Interviewer: The target is bacterial small ribosomal subunit protein bS16.

Its sequence is: MLRIRLQRFGTKNEPTYRLVVAEQHIRRDGRFVEVLGHYNPSARGKATPLVINVERVDHWIKLGAQPSDTAKSLVKRARATIKA

The starting antibody Fv is: VH: QVQLTESGPGLVAPSQSLSITCTVSGFSLTDYNVHWVRQPPGKGLEWLVVIYRVGTTEYNSALKSRLSISKDNSKSQVFLKMNSLQTDDTAMYYCARDNETFYWGQGTTLTVSS VL: DIELTQSPATLSVTPGDSVSLSCRASQSVSGFLHWYQQKSHESPRLLIKYANELESGIPSRFSGSGSGTDFTLSINSVETEDFGMYFCQQEYSSEWTFGGGTKLEIK

Predicted starting complex, target first:
Amino acid sequence: MLRIRLQRFGTKNEPTYRLVVAEQHIRRDGRFVEVLGHYNPSARGKATPLVINVERVDHWIKLGAQPSDTAKSLVKRARATIKA
Amino acid sequence: QVQLTESGPGLVAPSQSLSITCTVSGFSLTDYNVHWVRQPPGKGLEWLVVIYRVGTTEYNSALKSRLSISKDNSKSQVFLKMNSLQTDDTAMYYCARDNETFYWGQGTTLTVSS
Amino acid sequence: DIELTQSPATLSVTPGDSVSLSCRASQSVSGFLHWYQQKSHESPRLLIKYANELESGIPSRFSGSGSGTDFTLSINSVETEDFGMYFCQQEYSSEWTFGGGTKLEIK
Repeated sequence: MLRIRLQRFGTKNEPTYRLVVAEQHIRRDGRFVEVLGHYNPSARGKATPLVINVERVDHWIKLGAQPSDTAKSLVKRARATIKA
Repeated sequence: QVQLTESGPGLVAPSQSLSITCTVSGFSLTDYNVHWVRQPPGKGLEWLVVIYRVGTTEYNSALKSRLSISKDNSKSQVFLKMNSLQTDDTAMYYCARDNETFYWGQGTTLTVSS
Repeated sequence: DIELTQSPATLSVTPGDSVSLSCRASQSVSGFLHWYQQKSHESPRLLIKYANELESGIPSRFSGSGSGTDFTLSINSVETEDFGMYFCQQEYSSEWTFGGGTKLEIK
């Protein structure tokens, strides 16, 4: 089963994240199939904290991928930004 | 040692079909996605197709009616087929591994000429 | 398809110069843009992924910046080994597309 979830990157004090699609049995920081977005909760200035390719997210959901609760929240936030 | 080696017919007549094989070593096709990309002589790169490690595929929309990709994980081979070849399909054809690290094969030349 | 326009087409420099190469997308690719180097008779080599992430093993004189539609590859103090072609590539759509390239050549 494919999952859409966050994968941690960055440093201990400045973590950043990738939104990825991967198999459920793969460890959270393991291999992925595709990178769907970037999340930097500490972004400042001109840097954008959340970038999600919502069309690619929809593509993988159509193919049966299940987003985590956190991924669902971030995707909802990204869609709202596009509509505004 | 990671390697991707493309092998194909080299020269093909117009209207014929192409079959190129990418043989990989040093990694498993269940762990990495594989792409095909071509480069006409003296020109830029054109992406053709991907087969994901999970087996799904996506095609360049302009070429999708002429392309197919498949793989045999146990033989470590990825196959590209292209129908209805024309002279402007003449190019260097690369396979490339993708997942965390991008790694290209050395390429194989296809010439489409009578 | 998302078109990538690279400028300039050719950039002639002396080793030691610092340069910037431009890539402009016909629509936003957000941060899903990569930079490759291709030397004569060689396969492309990844330099920068996701606009600004330096690939492992690539010299720190290379850096990338930009988001949305406008992206820049910078080379601080060009070395003789840096001459060749540079391509940007996007993966925001489900299809890779590449820019036409910038040739970096010795002046």

Designer: Every structure and effect discussed here comes from computational prediction, not from measurement.

Interviewer: Numbering each chain sequentially, with H: for heavy, L: for light and no prefix for the target, is this binder improved by N to T at position H:33?

Designer: It appears not; predicted binding worsens. H:N33, in CDR-H1, hydrogen-bonds to the backbone of target V33. Threonine is shorter and may not reach it, but the mutant has no reliable pose to confirm that.

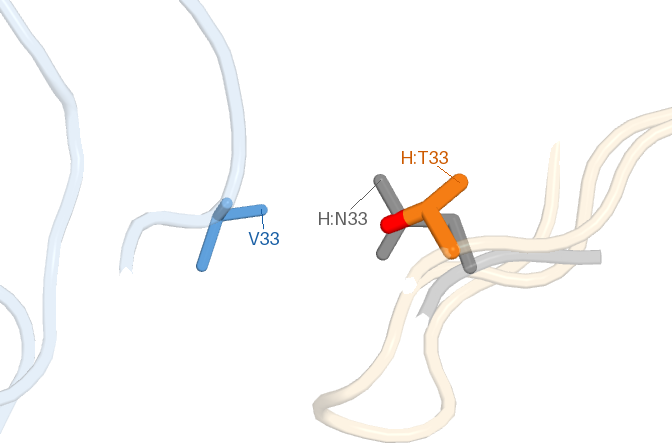
N to T at position H:33 beside target V33, with the old side chain gray, the new one orange and the target blue. Only one of the repeated predictions is pictured each time, with dashes for its possible hydrogen bonds; the text goes by what most predictions agree on, which may be fewer bonds.

Interviewer: Would Y to K at position L:92 tighten or loosen the grip on the target?

Designer: Tighten it, by prediction, and this mutant becomes the running best. Both residues at this CDR-L3 position rest against target N53 and hydrogen-bond to it through their own backbone. Elsewhere, H:V54 loses contact with V33. These contacts do not explain the gain.

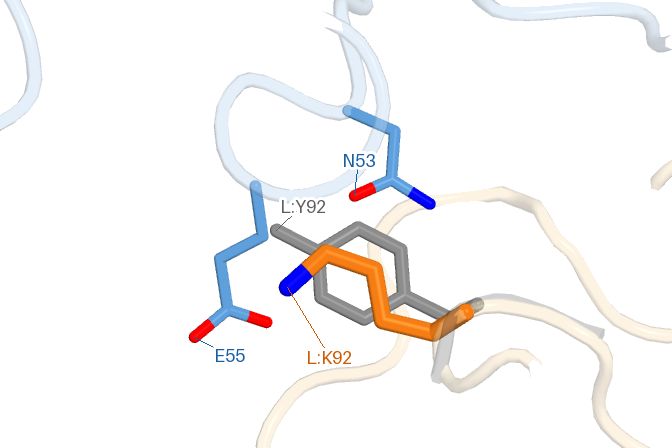
Y to K at position L:92, with target N53 and E55.

Interviewer: Describe the change in predicted affinity resulting from N to Y at position H:33.

Designer: Predicted affinity falls sharply. The bond to the V33 backbone disappears, and the antibody docks differently, with the tyrosine against target Q7, F9 and D29. The ring is probably too bulky for the space asparagine occupies.

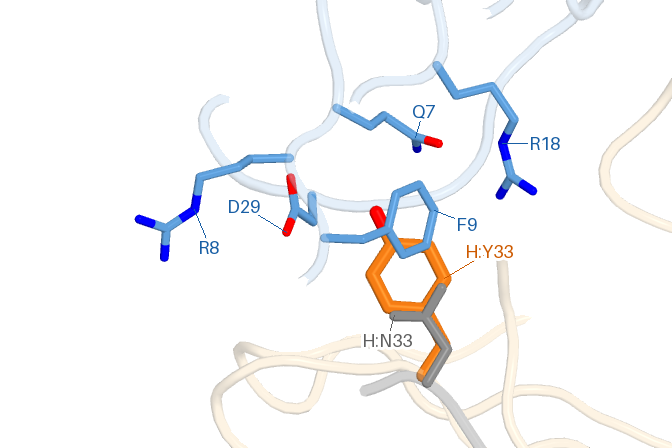
N to Y at position H:33, with the old binder laid onto the new pose near target Q7, R8, F9, R18 and D29.

Interviewer: Is the mutant with Y to W at position H:52 and Y to E at position L:50 predicted to bind more strongly?

Designer: No, it is predicted to bind more weakly. In CDR-H2, tryptophan keeps the tyrosine's contacts with V33 and W60 and adds E34, but loses the hydrogen bond to R56. In CDR-L2, glutamate gains a hydrogen bond to H38 while giving up V35. The salt bridge from L:E53 to R18 also goes. Either mutation could be responsible, and neither is kept.

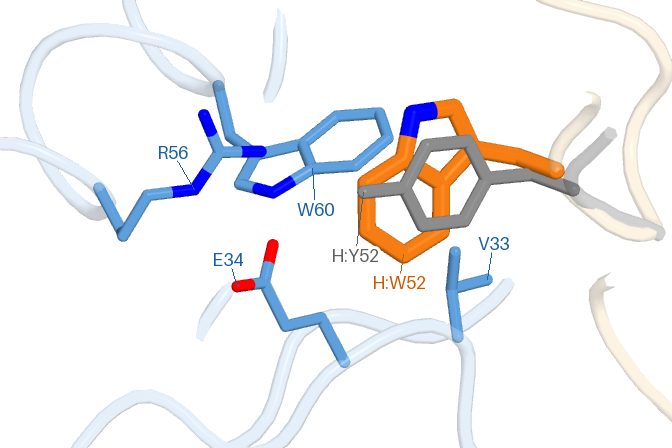
Y to W at position H:52, with target V33, E34, R56 and W60.

Interviewer: Is the mutant with R to N at position H:53 and W to F at position L:96 worse at binding than the running best?

Designer: No, it is predicted to be better, and both mutations carry forward. H:R53 forms a salt bridge with E23 but sits close to the positive R31. Asparagine gives up both neighbors while still bonding to the F32 backbone and touching V33. Neither residue at L:96 makes a lasting target contact. Relief of charge repulsion is plausible, though the pairing prevents crediting either mutation alone.

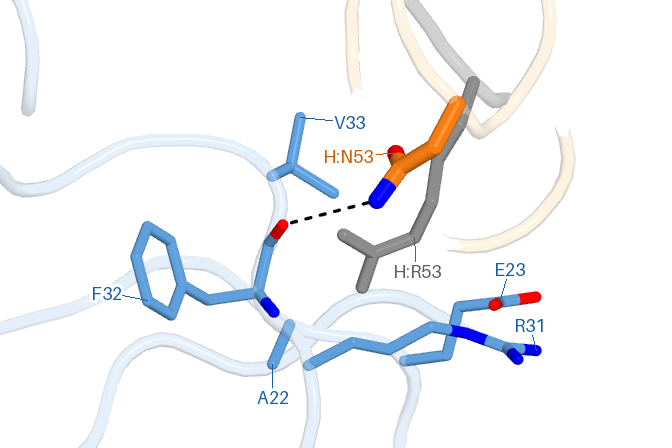
R to N at position H:53, with target A22, E23, R31, F32 and V33.

Interviewer: G to R at position L:31: good idea or bad idea for binding?

Designer: Neither, really. Predicted binding holds steady. Glycine in CDR-L1 only grazes V51, whereas arginine lies against it. However, the antibody loses contacts with F32, L36 and R56 elsewhere, which may cancel the benefit. Glycine stays.

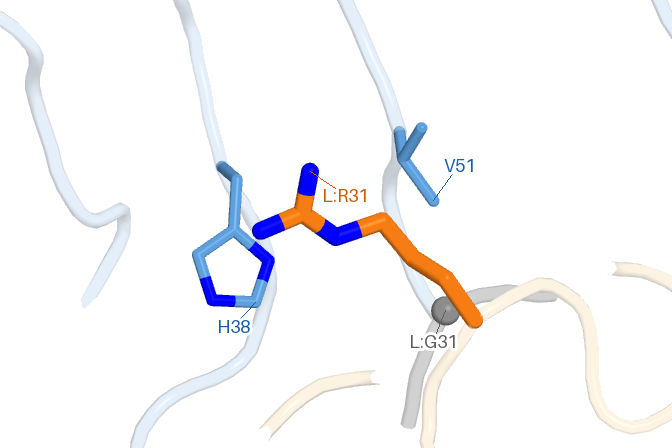
G to R at position L:31, with target H38 and V51.

Interviewer: Is the binder improved by N to W at position H:33?

Designer: It appears not; predicted binding worsens greatly, and no dependable pose emerges. With threonine and tyrosine also losing ground, I infer that this position needs asparagine's particular combination of modest size and an amide that reaches the V33 backbone.

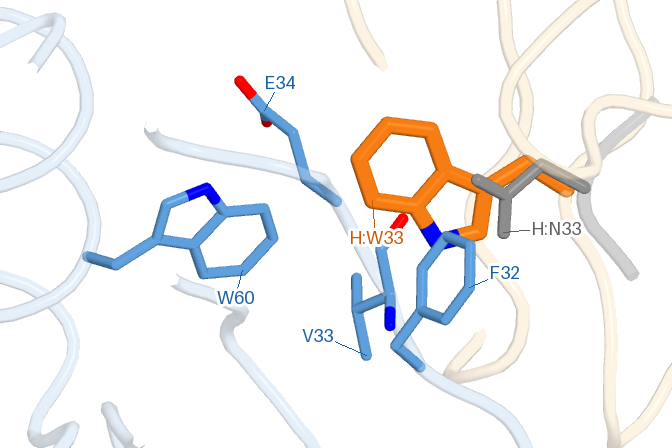
N to W at position H:33, laid onto the earlier design's pose, with target F32, V33, E34 and W60.

Interviewer: Would E to P at position L:91 tighten or loosen the grip?

Designer: Neither, the prediction suggests, so glutamate stays. Both residues only brush N53 from CDR-L3. H:N99 gains contact with F32, while L:K92 and L:S94 stop packing against N53 and R56, respectively. Simply removing this negative charge seems to achieve little.

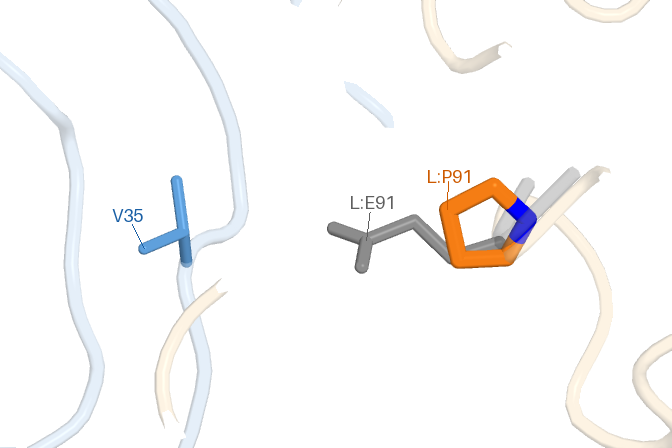
E to P at position L:91, with target V35.

Interviewer: How does predicted affinity change with K to I at position L:49 plus S to M at position L:94?

Designer: It falls, and both are dropped. The framework residue L:K49 sits near the like-charged R18, and isoleucine removes that pairing without making a steady contact. Methionine in CDR-L3 lies against R56, as serine does. L:F32 loses L36, although other contacts form, including a hydrogen bond from H:Y52 to E34. The cause is unclear, but removing an apparent repulsion does not guarantee a gain.

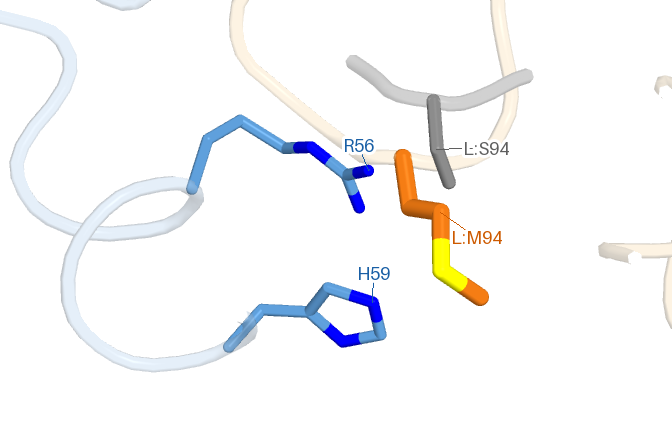
S to M at position L:94, with target R56 and H59.

Interviewer: Is the mutant with E to R at position L:91 predicted to bind more strongly?

Designer: Yes, it is predicted to bind more strongly and becomes the running best. A glancing contact with N53 turns into a hydrogen bond from the L:R91 backbone. H:E58 now packs against H59, H:N99 against F32 and L:F96 against R56, though losses include the bridge from L:E53 to R18. Since the new bond uses the backbone, arginine may help indirectly by changing how the loops sit.

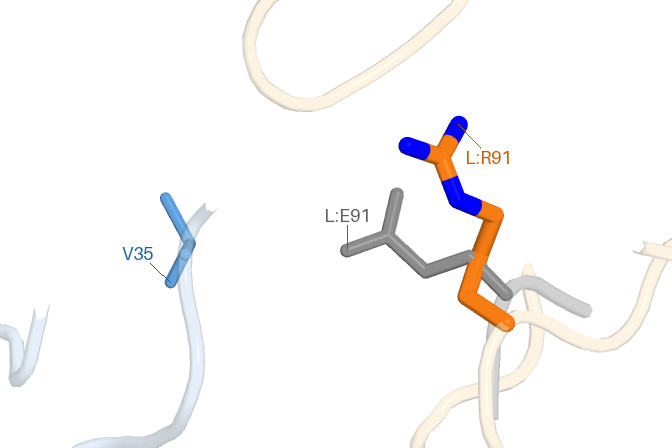
E to R at position L:91, with target V35.

Interviewer: Is the mutant with E to R at position H:58 worse at binding than the running best?

Designer: Yes, it is predicted to be worse. This CDR-H2 glutamate forms a salt bridge with R56 and a hydrogen bond with H59, both on a target helix. Arginine loses these and only skims H59. A positive side chain probably suits this spot poorly because R56 is already positive.

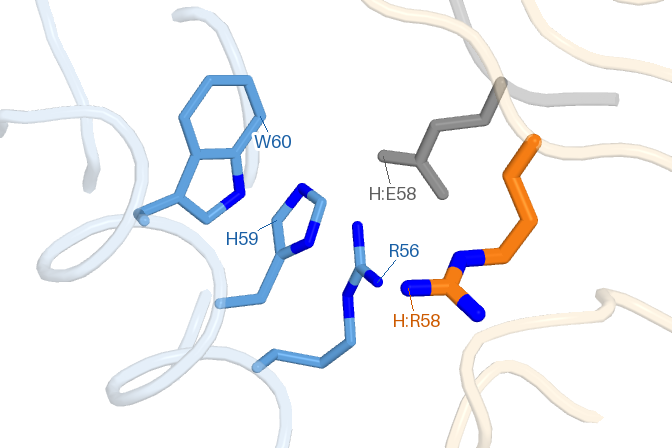
E to R at position H:58, with target R56, H59 and W60.

Interviewer: And V to P at position H:54, good idea or bad idea?

Designer: Bad idea; predicted binding drops. Proline touches E23 and V33 just as valine does, but neighboring H:N53 loses V33, and L:F32 loses L36. Proline restricts the backbone, so it may bend CDR-H2 into a less suitable shape.

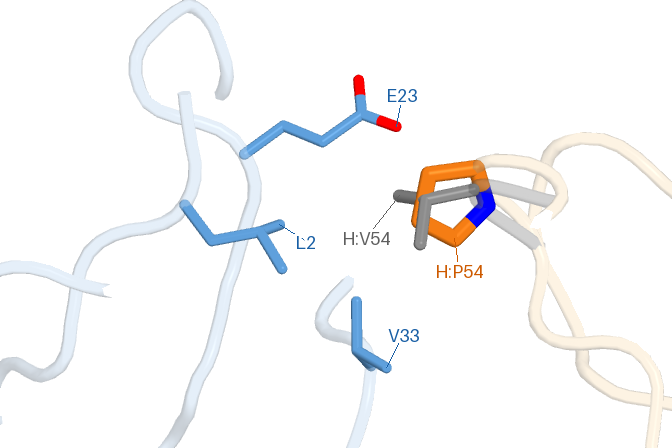
V to P at position H:54, with target L2, E23 and V33.

Interviewer: Is the binder improved by K to Y at position L:92, restoring the starting residue?

Designer: It appears not; predicted binding is about the same, so lysine stays. By now lysine forms a salt bridge with E55. Tyrosine keeps the backbone bond to N53 and instead lies against N53 and E55, while L:S93 gains a hydrogen bond to E55. Lysine's earlier advantage seems to depend on the surrounding sequence.

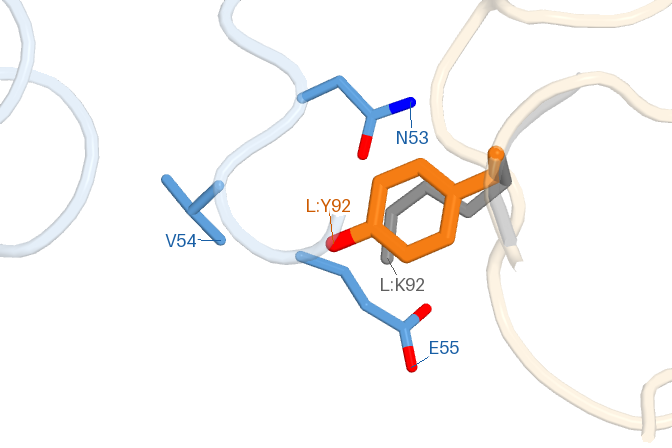
K to Y at position L:92, with target N53, V54 and E55.

Interviewer: Would R to V at position L:91 tighten or loosen the grip?

Designer: Loosen it, according to the prediction. The backbone bond to N53 fades to a faint touch, H:E58 no longer packs against H59, and L:F96 leaves R56. These contacts arrive with arginine and depart with it, supporting the idea that it helps seat the interface.

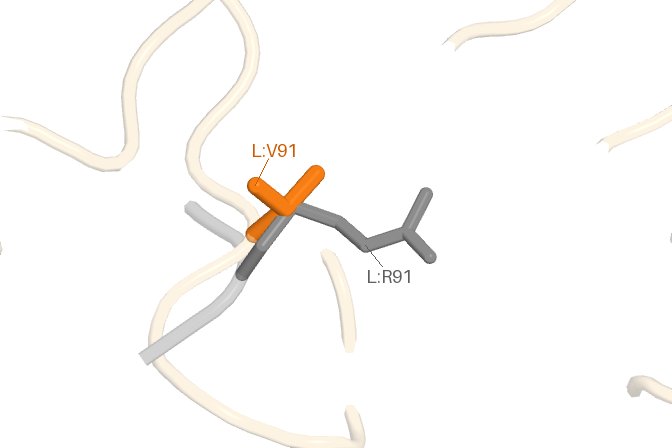
R to V at position L:91, with no target residue near enough to draw.

Interviewer: Describe the change in predicted affinity from Y to L at position L:50.

Designer: Predicted affinity holds steady, and tyrosine stays. Leucine rests on H38 as tyrosine does, while H:E100 trades its salt bridge with R18 for a hydrogen bond to H38. The aromatic ring seems dispensable when another hydrophobic side chain covers H38.

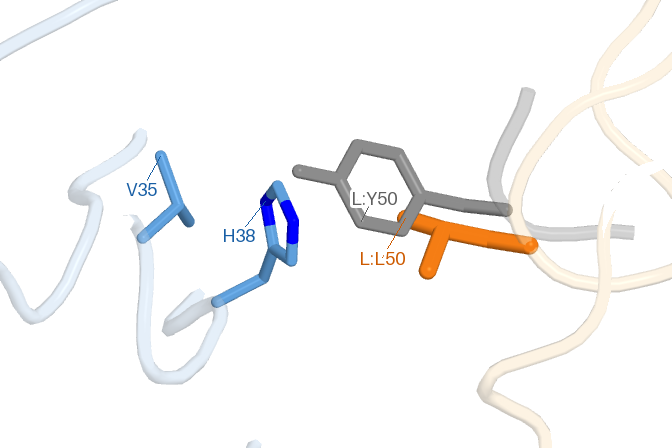
Y to L at position L:50, with target V35 and H38.

Interviewer: Is the mutant with F to Q at position L:96 predicted to bind more strongly?

Designer: No, its predicted binding is comparable, so phenylalanine stays. Glutamine gives up the ring's contact with R56, while H:E100 gains F32 and L:E53 regains its bridge to R18. Either those compensate, or the ring contributes little.

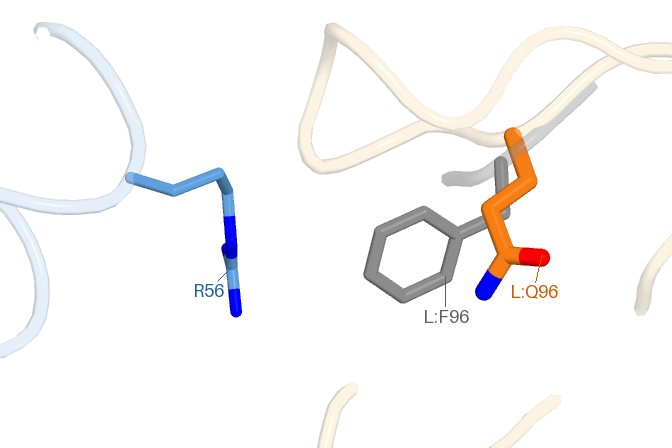
F to Q at position L:96, with target R56.

Interviewer: Is the mutant with Y to A at position H:52 and K to Q at position L:92 worse at binding than the running best?

Designer: Yes, it is predicted to be far worse. Alanine loses the contact with V33 and the hydrogen bond to R56, and scarcely reaches W60. Neighboring H:N53 also loses its bond to F32. Glutamine keeps the backbone bond to N53 and adds another hydrogen bond there, but forfeits the E55 salt bridge. I suspect the missing ring, since tyrosine at L:92 manages without that bridge, but neither mutation is tested alone.

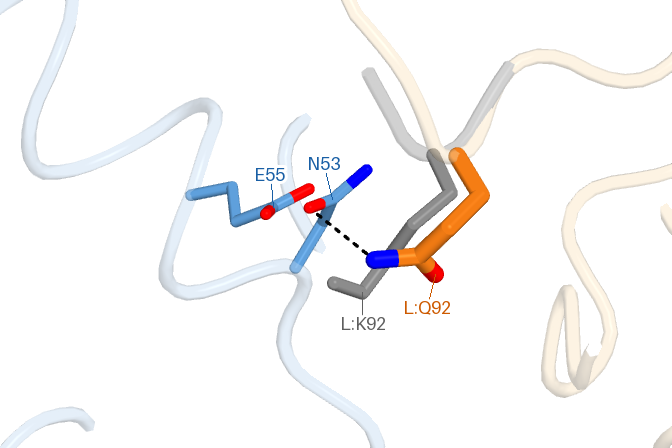
K to Q at position L:92, with target N53 and E55.

Interviewer: Which design is best overall?

Designer: The one combining R to N at position H:53, E to R at position L:91, Y to K at position L:92 and W to F at position L:96. It is predicted to bind far better than the start, with a confidently modelled interface.

Its sequence is: VH: QVQLTESGPGLVAPSQSLSITCTVSGFSLTDYNVHWVRQPPGKGLEWLVVIYNVGTTEYNSALKSRLSISKDNSKSQVFLKMNSLQTDDTAMYYCARDNETFYWGQGTTLTVSS VL: DIELTQSPATLSVTPGDSVSLSCRASQSVSGFLHWYQQKSHESPRLLIKYANELESGIPSRFSGSGSGTDFTLSINSVETEDFGMYFCQQRKSSEFTFGGGTKLEIK

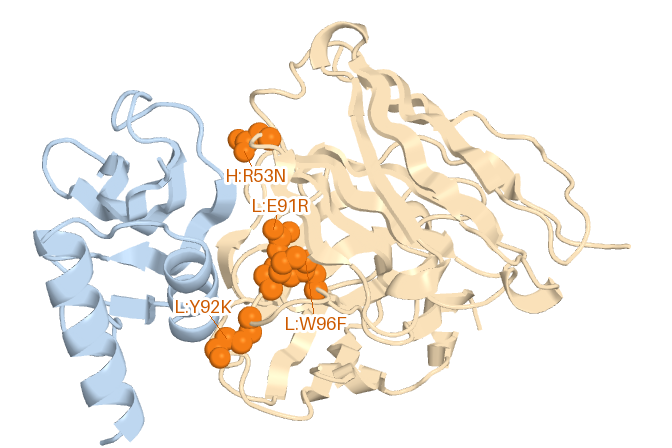
The whole final complex, with the target pale blue, the binder pale orange and the side chains that differ from the start as orange spheres.

Interviewer: What does this target want from a binder?

Designer: The predictions favor compact polar residues that reach the target backbone at F32 and V33. Asparagine at H:33 is the clearest case. Asparagine also fits H:53, although its gain is shared with another mutation. Valine at H:54 covers E23 and V33. Against the helix, they favor glutamate at H:58 for R56 and H59, and probably tyrosine at H:52, whose ring meets V33 and W60 while its hydroxyl can bond to R56.

On the light chain, they favor arginine at L:91 and either lysine or tyrosine at L:92, with both backbones bonding to N53. L:F32 spreads across the strands around L36 and V51, though no mutant tests it. There is more freedom at L:50, which accepts leucine, and at L:96, which accepts glutamine.

The predictions argue against threonine or large rings at H:33, proline at H:54, charge reversal at H:58 and valine at L:91. Replacing H:Y52 also looks risky, although that evidence comes only from paired mutations.